A binder at this site on the bacterial crossover junction endodeoxyribonuclease RuvC faces a chemically mixed surface. Aliphatic side chains from helices, a strand and a loop lie among charged groups and exposed backbone, so covering the nonpolar parts risks burying polar atoms without a partner. The binder here is a nanobody, numbered sequentially along its chain, as is the target. All structures are predicted, and every outcome is computed from their interfaces rather than measured.

Target sequence: MKALGVDPGSVVTGYGVVEGAGQKLTHVTSGFLKVGNRPSFPERLGAIYQGLSKIIREYTPEVMAIESLFFSKNVKSAILLGHARGVAILAGVNAGLEVYEYSPLEIKQSVVGYGRADKGQVQEMIRILLSLRETPESNMADALAVAVCHLNTAGSIARIERKESGYRL

Starting nanobody: QVQLVETGGGLVQPGGSLRLSCTASGFTFSLYFMTWYRQAPGKQRELVAVIQTDPSVANYTDSVRGRFTISRDNTKNMVYLQMNSLKPEDTAVYYCNVWGSGSWGQGTQVTVSS

Co-folded model of the target and the binder:
Amino acid sequence: MKALGVDPGSVVTGYGVVEGAGQKLTHVTSGFLKVGNRPSFPERLGAIYQGLSKIIREYTPEVMAIESLFFSKNVKSAILLGHARGVAILAGVNAGLEVYEYSPLEIKQSVVGYGRADKGQVQEMIRILLSLRETPESNMADALAVAVCHLNTAGSIARIERKESGYRL
Amino acid sequence: QVQLVETGGGLVQPGGSLRLSCTASGFTFSLYFMTWYRQAPGKQRELVAVIQTDPSVANYTDSVRGRFTISRDNTKNMVYLQMNSLKPEDTAVYYCNVWGSGSWGQGTQVTVSS
């Protein structure tokens, strides 16, 4: 199964494609879409949509995994993130992908083994699991982490130890 | 039930070696990645090494690369950590874990002191 992970953002959107065969994980691609310097917010959203659509066409993932929204003290930032996230979901839906969401806690527990893992621990585990030469950039690491979380949750480990992780949208 | 039992810890001088073992039961061992973690007093649990279902595919954190070797025996449901050139900063409780699960063993204490 090939999973596209997305870390949506109105300035930088991270993406990562990971292939899982049983428990074997293979890095396919990762990167980010730098959209923050676009003249307008609608143009940033358009760039996210077009960029993700191109990645989906090129690498043909079967599912999209995306981090769920979490409560923020900054309402404006939450709204901007929601717009970017909605556009990312739309790119997946229009391409015929099933879309799954995961909380930050679920991602950390799946990737590192406990929910209080810090960002550096997640980045290091992603580097290790995918045999990357260097620790990936934060936005790429977060996108790869949600893809790995999905592949792990869809596997038999989730059925043994954890139930009801991840939600199909 | 997943059960994991770590053994092989102890007190060792700097530059010494230890071999940790983990006996696994209650699941189809050969289908899962196995990990070693460690936790020093007052610190968070940290990743040490991962071995995939293919025993030739192993990866390490930078702090242990070249000194530690993870291995597995799928016929005995065992995972191992060979620790060479031990340093005081390697002092911790070492845990094996089935990657992506919440299942942890009791751990085994490794103490490196001069």
């Amino acid at each position: 199964m090939k999973a596209l992970g997305v870390d949506p953002g109105s300035v930088v959107t991270g993406y990562g494609v990971v292939e899982g065969a049983g428990q074997k994980l293979t890095h396919v691609t990762s990167g980010f879409l730098k959209v923050g310097n676009r003249p307008s917010f609608p143009e940033r959203l358009g760039a996210i949509y077009q960029g993700l659509s191109k990645i989906i066409r090129e690498y043909t993932p079967e599912v999209m995994a995306i981090e769920s929204l979490f409560f923020s003290k900054n309402v404006k930032s939450a709204i901007l993130l929601g717009h970017a996230r909605g556009v990312a979901i739309l790119a997946g839906v229009n391409a015929g992908l099933e879309v799954y969401e995961y909380s930050p806690l679920e991602i950390k527990q799946s990737v590192v083994g406990y929910g209080r893992a810090d960002k550096g621990q997640v980045q290091e585990m992603i580097r290790i699991l995918l045999s990357l030469r260097e620790t990936p950039e934060s936005n790429m690491a977060d996108a790869l982490a949600v893809a790995v979380c999905h592949l792990n949750t869809a596997g038999s480990i989730a059925r043994i130890e954890r139930k009801e992780s991840g939600y199909r949208l | 039930q997943v059960q994991l039992v770590e053994t092989g810890g102890g007190l060792v001088q700097p530059g010494g070696s230890l071999r940790l073992s983990c006996t696994a039961s209650g699941f189809t061992f050969s289908l899962y990645f196995m990990t070693w973690y460690r936790q020093a007093p007052g610190k968070q649990r940290e990743l040490v090494a991962v071995i995939q279902t293919d025993p030739s595919v192993a990866n390490y954190t930078d702090s242990v690369r070249g000194r530690f070797t993870i291995s597995r025996d799928n016929t005995k449901n065992m995972v191992y950590l060979q620790m060479n050139s031990l340093k005081p900063e390697d002092t911790a409780v070492y845990y094996c874990n089935v990657w992506g699960s919440g299942s942890w063993g009791q751990g085994t204490q490794v103490t490196v002191s001069s």

In the starting model, the nanobody's CDR1 meets the target around I157 and I160, while CDR2 runs past target Q23, I128 and L129. CDR3 touches target residues including V111, V148 and N152, and the framework reaches V112, M125 and R127. Substitutions always refer to the nanobody. Each mutant is made from and compared with the current lead, initially this starting design.

## Mutant 1

W99→Q, in CDR3, scores below the starting design. The tryptophan packs against target L25, L129, V148 and N152 and hydrogen-bonds to the V111 backbone. Glutamine can donate a hydrogen bond but lacks the broad nonpolar face, which may be why the mutant cannot be placed reliably on the target.

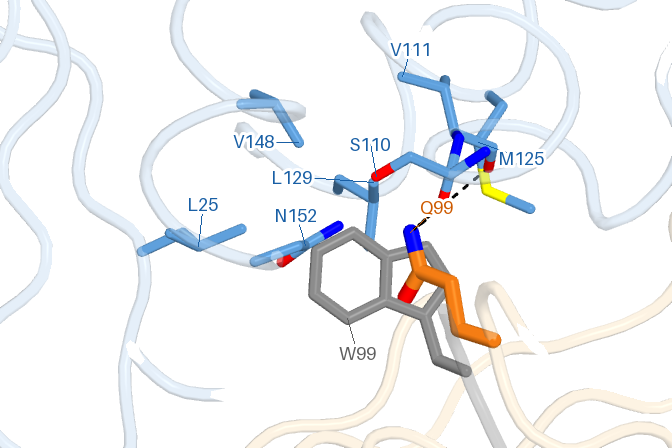
W99→Q near target L25, V111, L129 and N152, with the old side chain gray, the new one orange and target residues blue. In every panel, a dashed line is a polar contact in that particular model; the text goes by what most predictions agree on, which may be fewer bonds.

## Mutant 2

Y32→N/V57→I/W99→N is predicted to impair binding severely. In the current lead, CDR1 residue Y32 lies against target S156, I157 and I160, while V57 in CDR2 has no steady partner. Two aromatic contacts are removed together, and the resulting pose is too uncertain to apportion the effect.

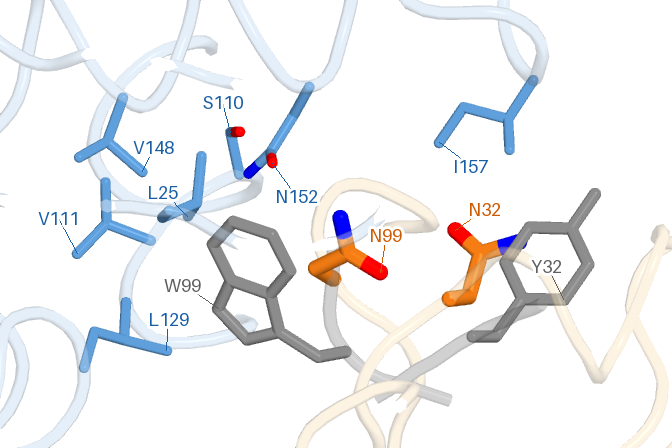
W99→N and Y32→N, with target L25, V111, L129 and I157.

## Mutant 3

With W99→S alone, computed binding goes down sharply. No dependable binding mode emerges. Serine is probably too short and polar to cover the target leucines and valine that the indole ring touches.

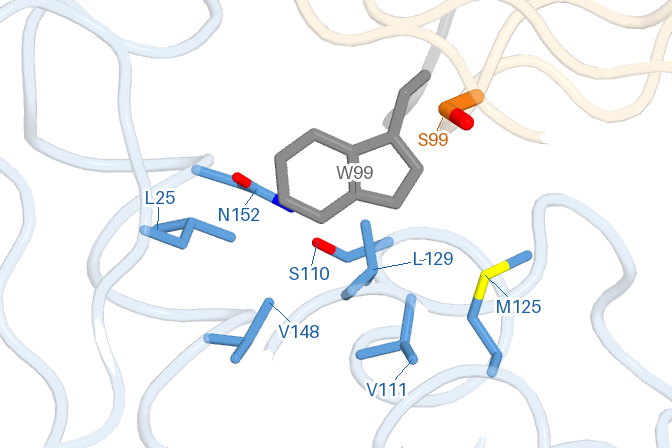
W99→S beside target L25, V111, L129 and V148.

## Mutant 4

L31→S/Q52→R/W99→N comes out far behind in the prediction. L31 in CDR1 has no consistent contact to lose, but Q52 in CDR2 hydrogen-bonds to the target L129 backbone. The mutant's placement is unresolved, so the effect of arginine cannot be separated from the loss of tryptophan.

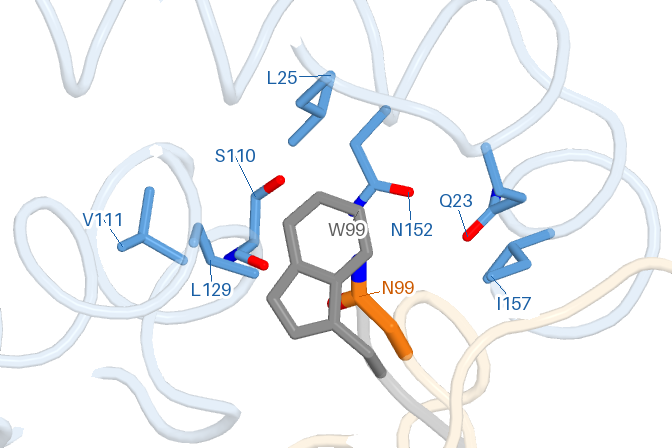
W99→N, laid onto the earlier design's pose, with target L25, V111, L129 and N152.

## Mutant 5

Predicted affinity falls with S101→G, in CDR3. The serine only grazes target G113, E161 and R162, and the glycine similarly brushes Q109, I157 and E161. These marginal contacts do not explain the decline, although glycine may make the loop more flexible.

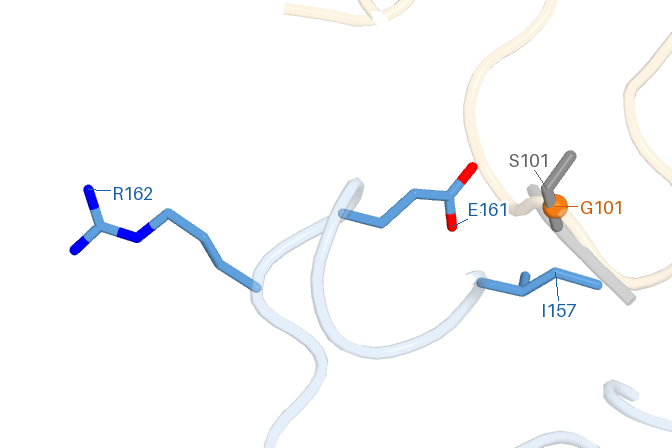
S101→G near target I157, E161 and R162.

## Mutant 6

L31→E/W99→N/S101→T scores far below the current lead. The model offers no trustworthy pose for it. Positions 31 and 101 had little contact with the target, which makes the missing indole the likeliest cause, though it is not isolated here.

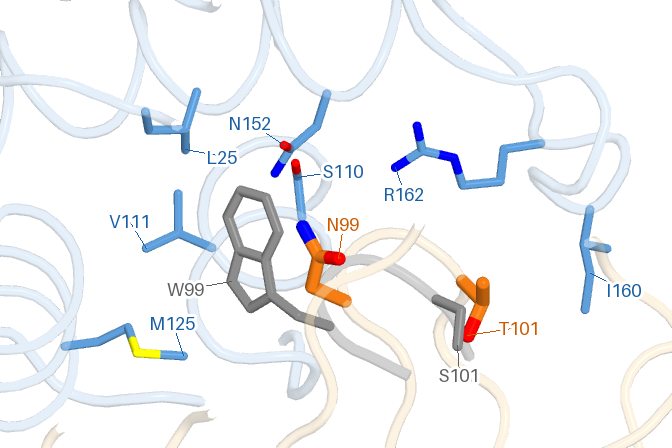
W99→N and S101→T, with target L25, V111, N152 and I160.

## Mutant 7

For L31→S/Q52→K/W99→N, predicted affinity falls steeply. This is mutant 4 with lysine in place of arginine, and its docking is again uncertain. Neither cation at position 52 rescues a design that also carries S31 and N99.

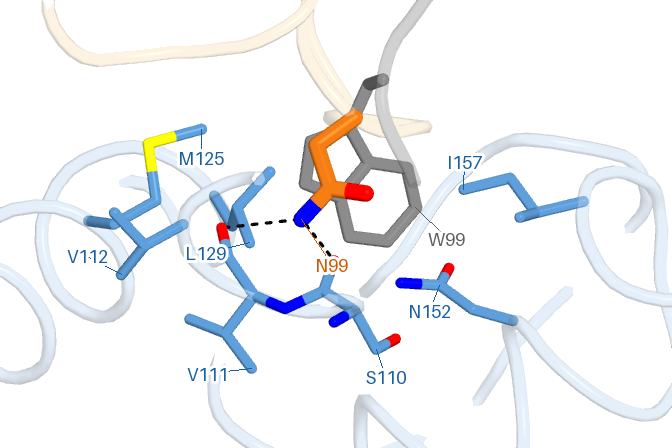
W99→N among target V111, M125, L129 and N152.

## Mutant 8

T53→A, in CDR2, is predicted to improve binding greatly. Both threonine and alanine pack against the target loop residue Q23. The new contacts appear elsewhere, as nanobody V2 and F27 meet target I160 and nanobody L31 meets A158. Removing the branched side chain may let the whole domain settle differently against the target. This mutant becomes the current lead.

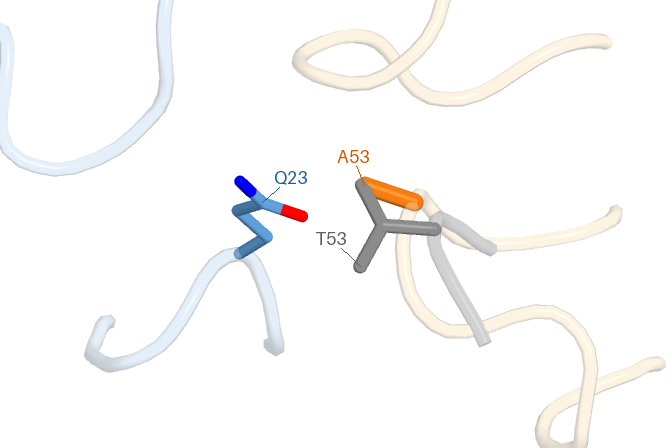
T53→A next to target Q23.

## Mutant 9

S101→T leaves computed binding essentially unchanged. Serine now packs against target I160, and threonine does the same. Nanobody Y32 gains a hydrogen bond to the I160 backbone without evident benefit. The extra methyl group seems tolerated, but the current lead keeps its serine.

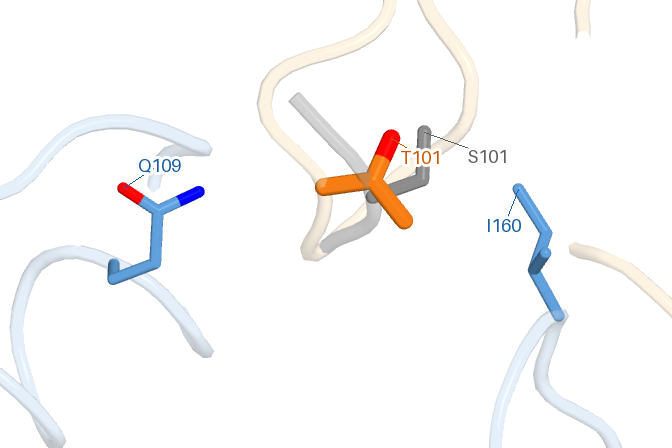
S101→T with target Q109 and I160.

## Mutant 10

Computed binding goes down markedly with T35→M, in CDR1. Threonine scarcely reaches the helical target residue M125, whereas methionine packs against it. Nanobody R45 gains contacts with target Y114, and nanobody Y32 with I157, but V2 leaves target I160, and both L31 and Y32 leave A158. The longer side chain may shift the nanobody away from the fit it had with that loop.

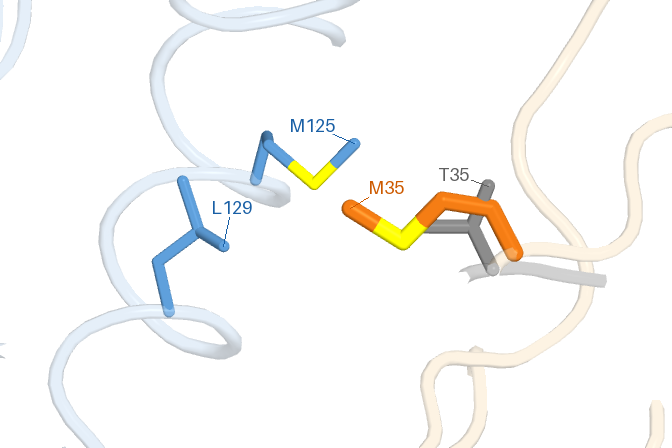
T35→M facing target M125 and L129.

## Mutant 11

G100→W, in CDR3, comes out far behind the current lead in the prediction. Glycine makes only glancing contact with target Q109, S110 and N152, while tryptophan packs against N152, R159 and I160. Nanobody W99 adds packing on target V111, but L31 loses target A158 and F33 loses I157. A large ring in this polar spot plausibly displaces the loop that CDR1 touches.

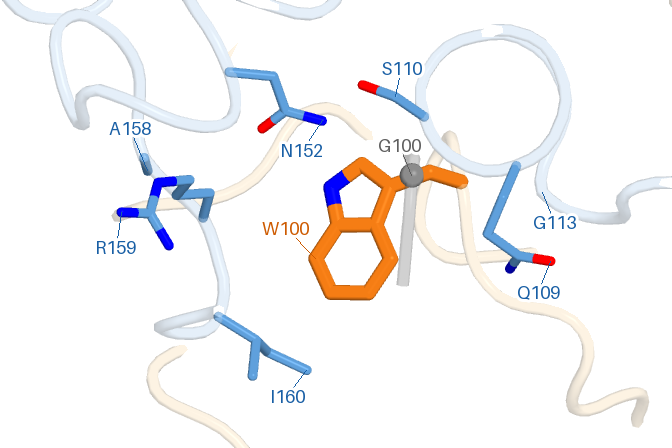
G100→W among target S110, N152, R159 and I160.

## Mutant 12

Q52→M/A53→Y/W99→V is predicted to impair binding heavily. Methionine cannot make the hydrogen bonds that Q52 now forms with the backbone of target L25 and L129. Tyrosine adds bulk beside target Q23, and valine offers neither the reach of tryptophan nor its side-chain donor. Any of these could contribute, and no reliable pose is available to distinguish them.

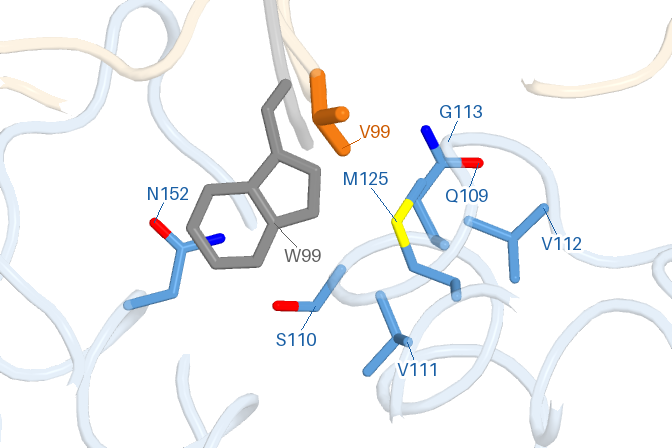
W99→V, laid onto the earlier design's pose, with target V111, M125 and N152.

## Mutant 13

Predicted affinity rises with G100→S. Where glycine hardly engaged the target, serine hydrogen-bonds to the S110 backbone and to N152, both in helices. A small hydroxyl side chain appears to satisfy these polar groups without crowding them. Nanobody A53 also gains a backbone-to-backbone hydrogen bond with target Q23, although L31 loses its contact with A158. The current lead now carries A53 and S100.

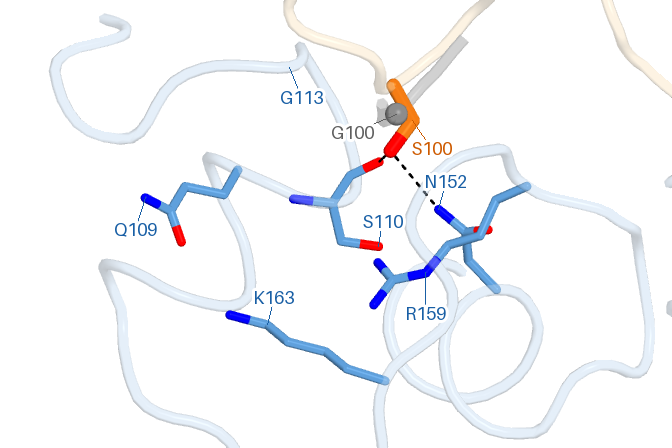
G100→S with target Q109, S110 and N152.

## Mutant 14

F33→Y/W99→N/S101→T scores below the current lead. This time a design without W99 has a defined pose. N99 keeps the hydrogen bond to the target V111 backbone and packs along V111 to G113, but gives up the tryptophan's contacts with L25, M125, L129, V148, N152 and I157.

In CDR1, Y33 keeps the phenylalanine's packing on target L25 and L129, trades Q23 and K24 for M125, and hydrogen-bonds to N152 and the S110 backbone. Nanobody S100 loses its own bond to S110, and T101 has no steady contact. The tyrosine may partly replace the missing indole, but no mutant tests it alone.

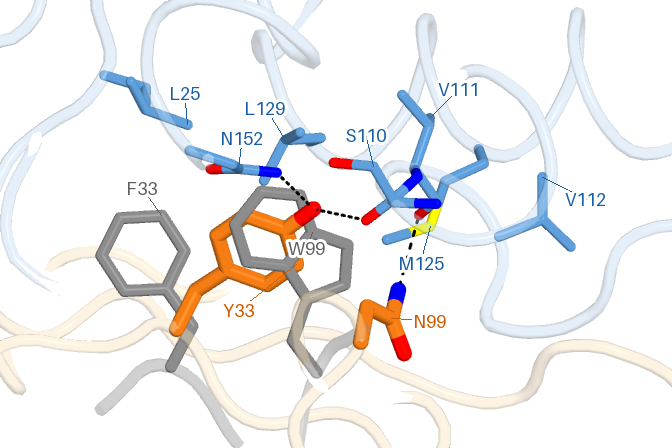
W99→N and F33→Y, with target L25, S110, V111, L129 and N152.

## Mutant 15

G102→I, in CDR3, sends computed binding down sharply. Glycine has no persistent target contact here, yet the mutant cannot be docked with confidence. Lost contacts therefore offer no explanation. The loop may need a backbone conformation that a β-branched residue disfavors.

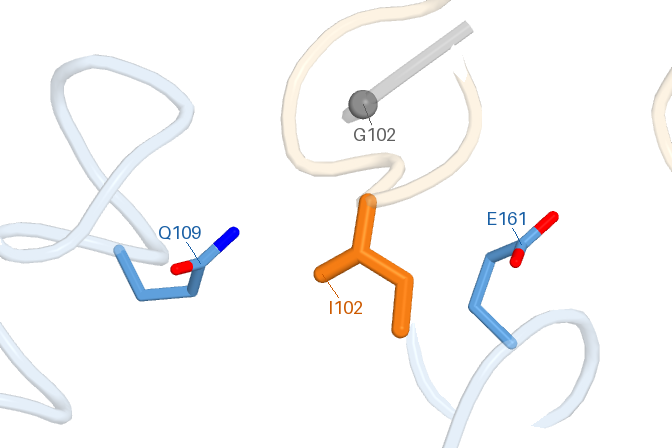
G102→I with target Q109 and E161.

## Mutant 16

With S100→R, predicted affinity falls a long way. Arginine packs against target S110 and N152 and hydrogen-bonds to the A158 backbone, but both of serine's hydrogen bonds disappear. As with tryptophan at this position, a large side chain seems poorly accommodated, and nearby target arginines may also disfavor the positive charge.

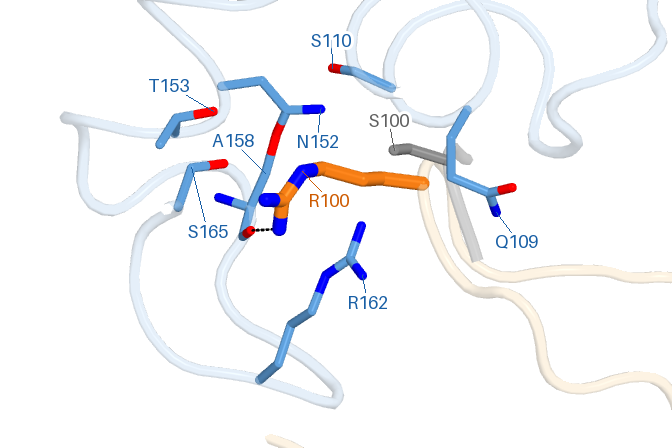
S100→R with target S110, N152, A158 and R162.

## Mutant 17

S30→D, in CDR1, comes out behind in the prediction. Serine and aspartate both lie at the fringe of the interface, just skimming target Q23. The contacts give no reason for the difference.

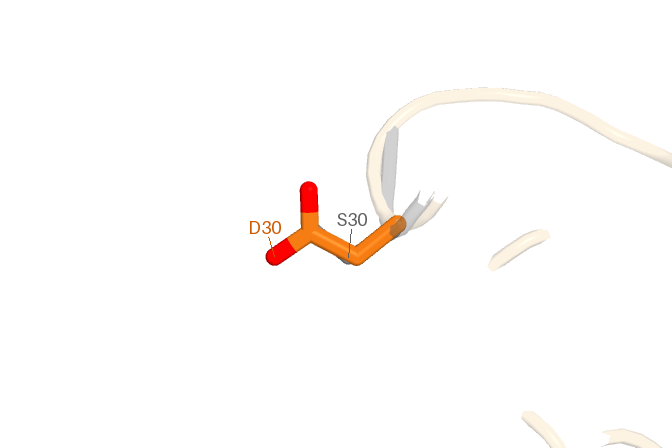
S30→D, with no target residue close enough to be drawn.

## Mutant 18

Y32→N/N59→G/S101→T is predicted to improve binding. N32 gives up the tyrosine's contact with target A158 but keeps R159 and I160, and it hydrogen-bonds to the I160 backbone. In CDR2, G59 abandons the asparagine's packing and hydrogen bonds at target I128 and S131, retaining only a faint touch on I128. T101 merely brushes target G113.

Elsewhere, nanobody L31 regains target A158 and framework L47 picks up E124, suggesting a small readjustment of the fit. S101→T was neutral on an earlier lead, but no substitution can be credited individually here. All three are carried forward.

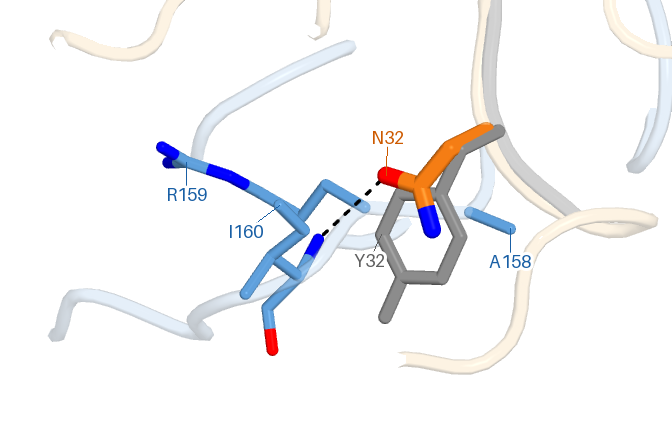
Y32→N against target A158, R159 and I160.

## What the target favors

The best design overall is mutant 18, which carries Y32→N/T53→A/N59→G/G100→S/S101→T. It has a confidently predicted interface, and its computed binding is far above that of the starting nanobody.

Final sequence: QVQLVETGGGLVQPGGSLRLSCTASGFTFSLNFMTWYRQAPGKQRELVAVIQADPSVAGYTDSVRGRFTISRDNTKNMVYLQMNSLKPEDTAVYYCNVWSTGSWGQGTQVTVSS

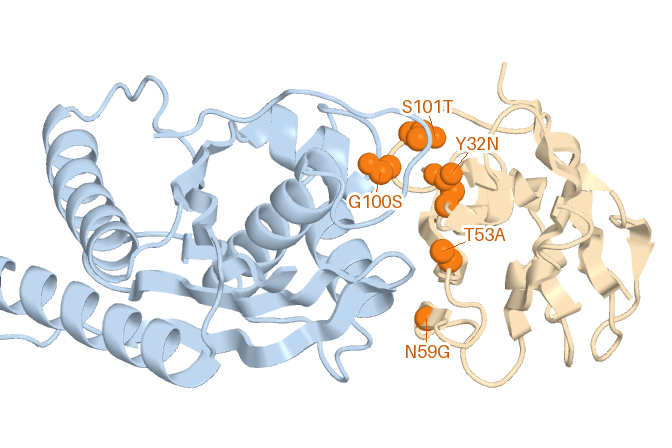
The final complex, with the target pale blue, the nanobody pale orange and side chains that differ from the start as orange spheres.

The predictions favor tryptophan at nanobody position 99, where it covers target M125, L129, V148, N152 and I157 while hydrogen-bonding to the V111 backbone. Every mutant lacking it scores lower. Beside it, position 100 does best with a small hydroxyl side chain that pairs with target S110 and N152. In CDR2, alanine is strongly preferred to threonine at position 53, against target Q23.

The final model also uses nanobody F33, L47 and V50 to extend the nonpolar cover over target L25, M125, I128 and L129, and Q52 to hydrogen-bond to exposed target backbone. Nanobody F27, L31 and N32 hold the target loop from A158 to I160, while framework T61 and D62 pair with target E124 and R127. These roles rest on modelled contacts, since none is tested by a single substitution.

The predictions disfavor smaller replacements for W99, tryptophan or arginine at 100, methionine at 35, isoleucine at 102, glycine at 101 and aspartate at 30. Overall, they favor keeping the large aromatic residue on the hydrophobic patch and using compact side chains at its margins, where added bulk can make new contacts yet still lower predicted affinity.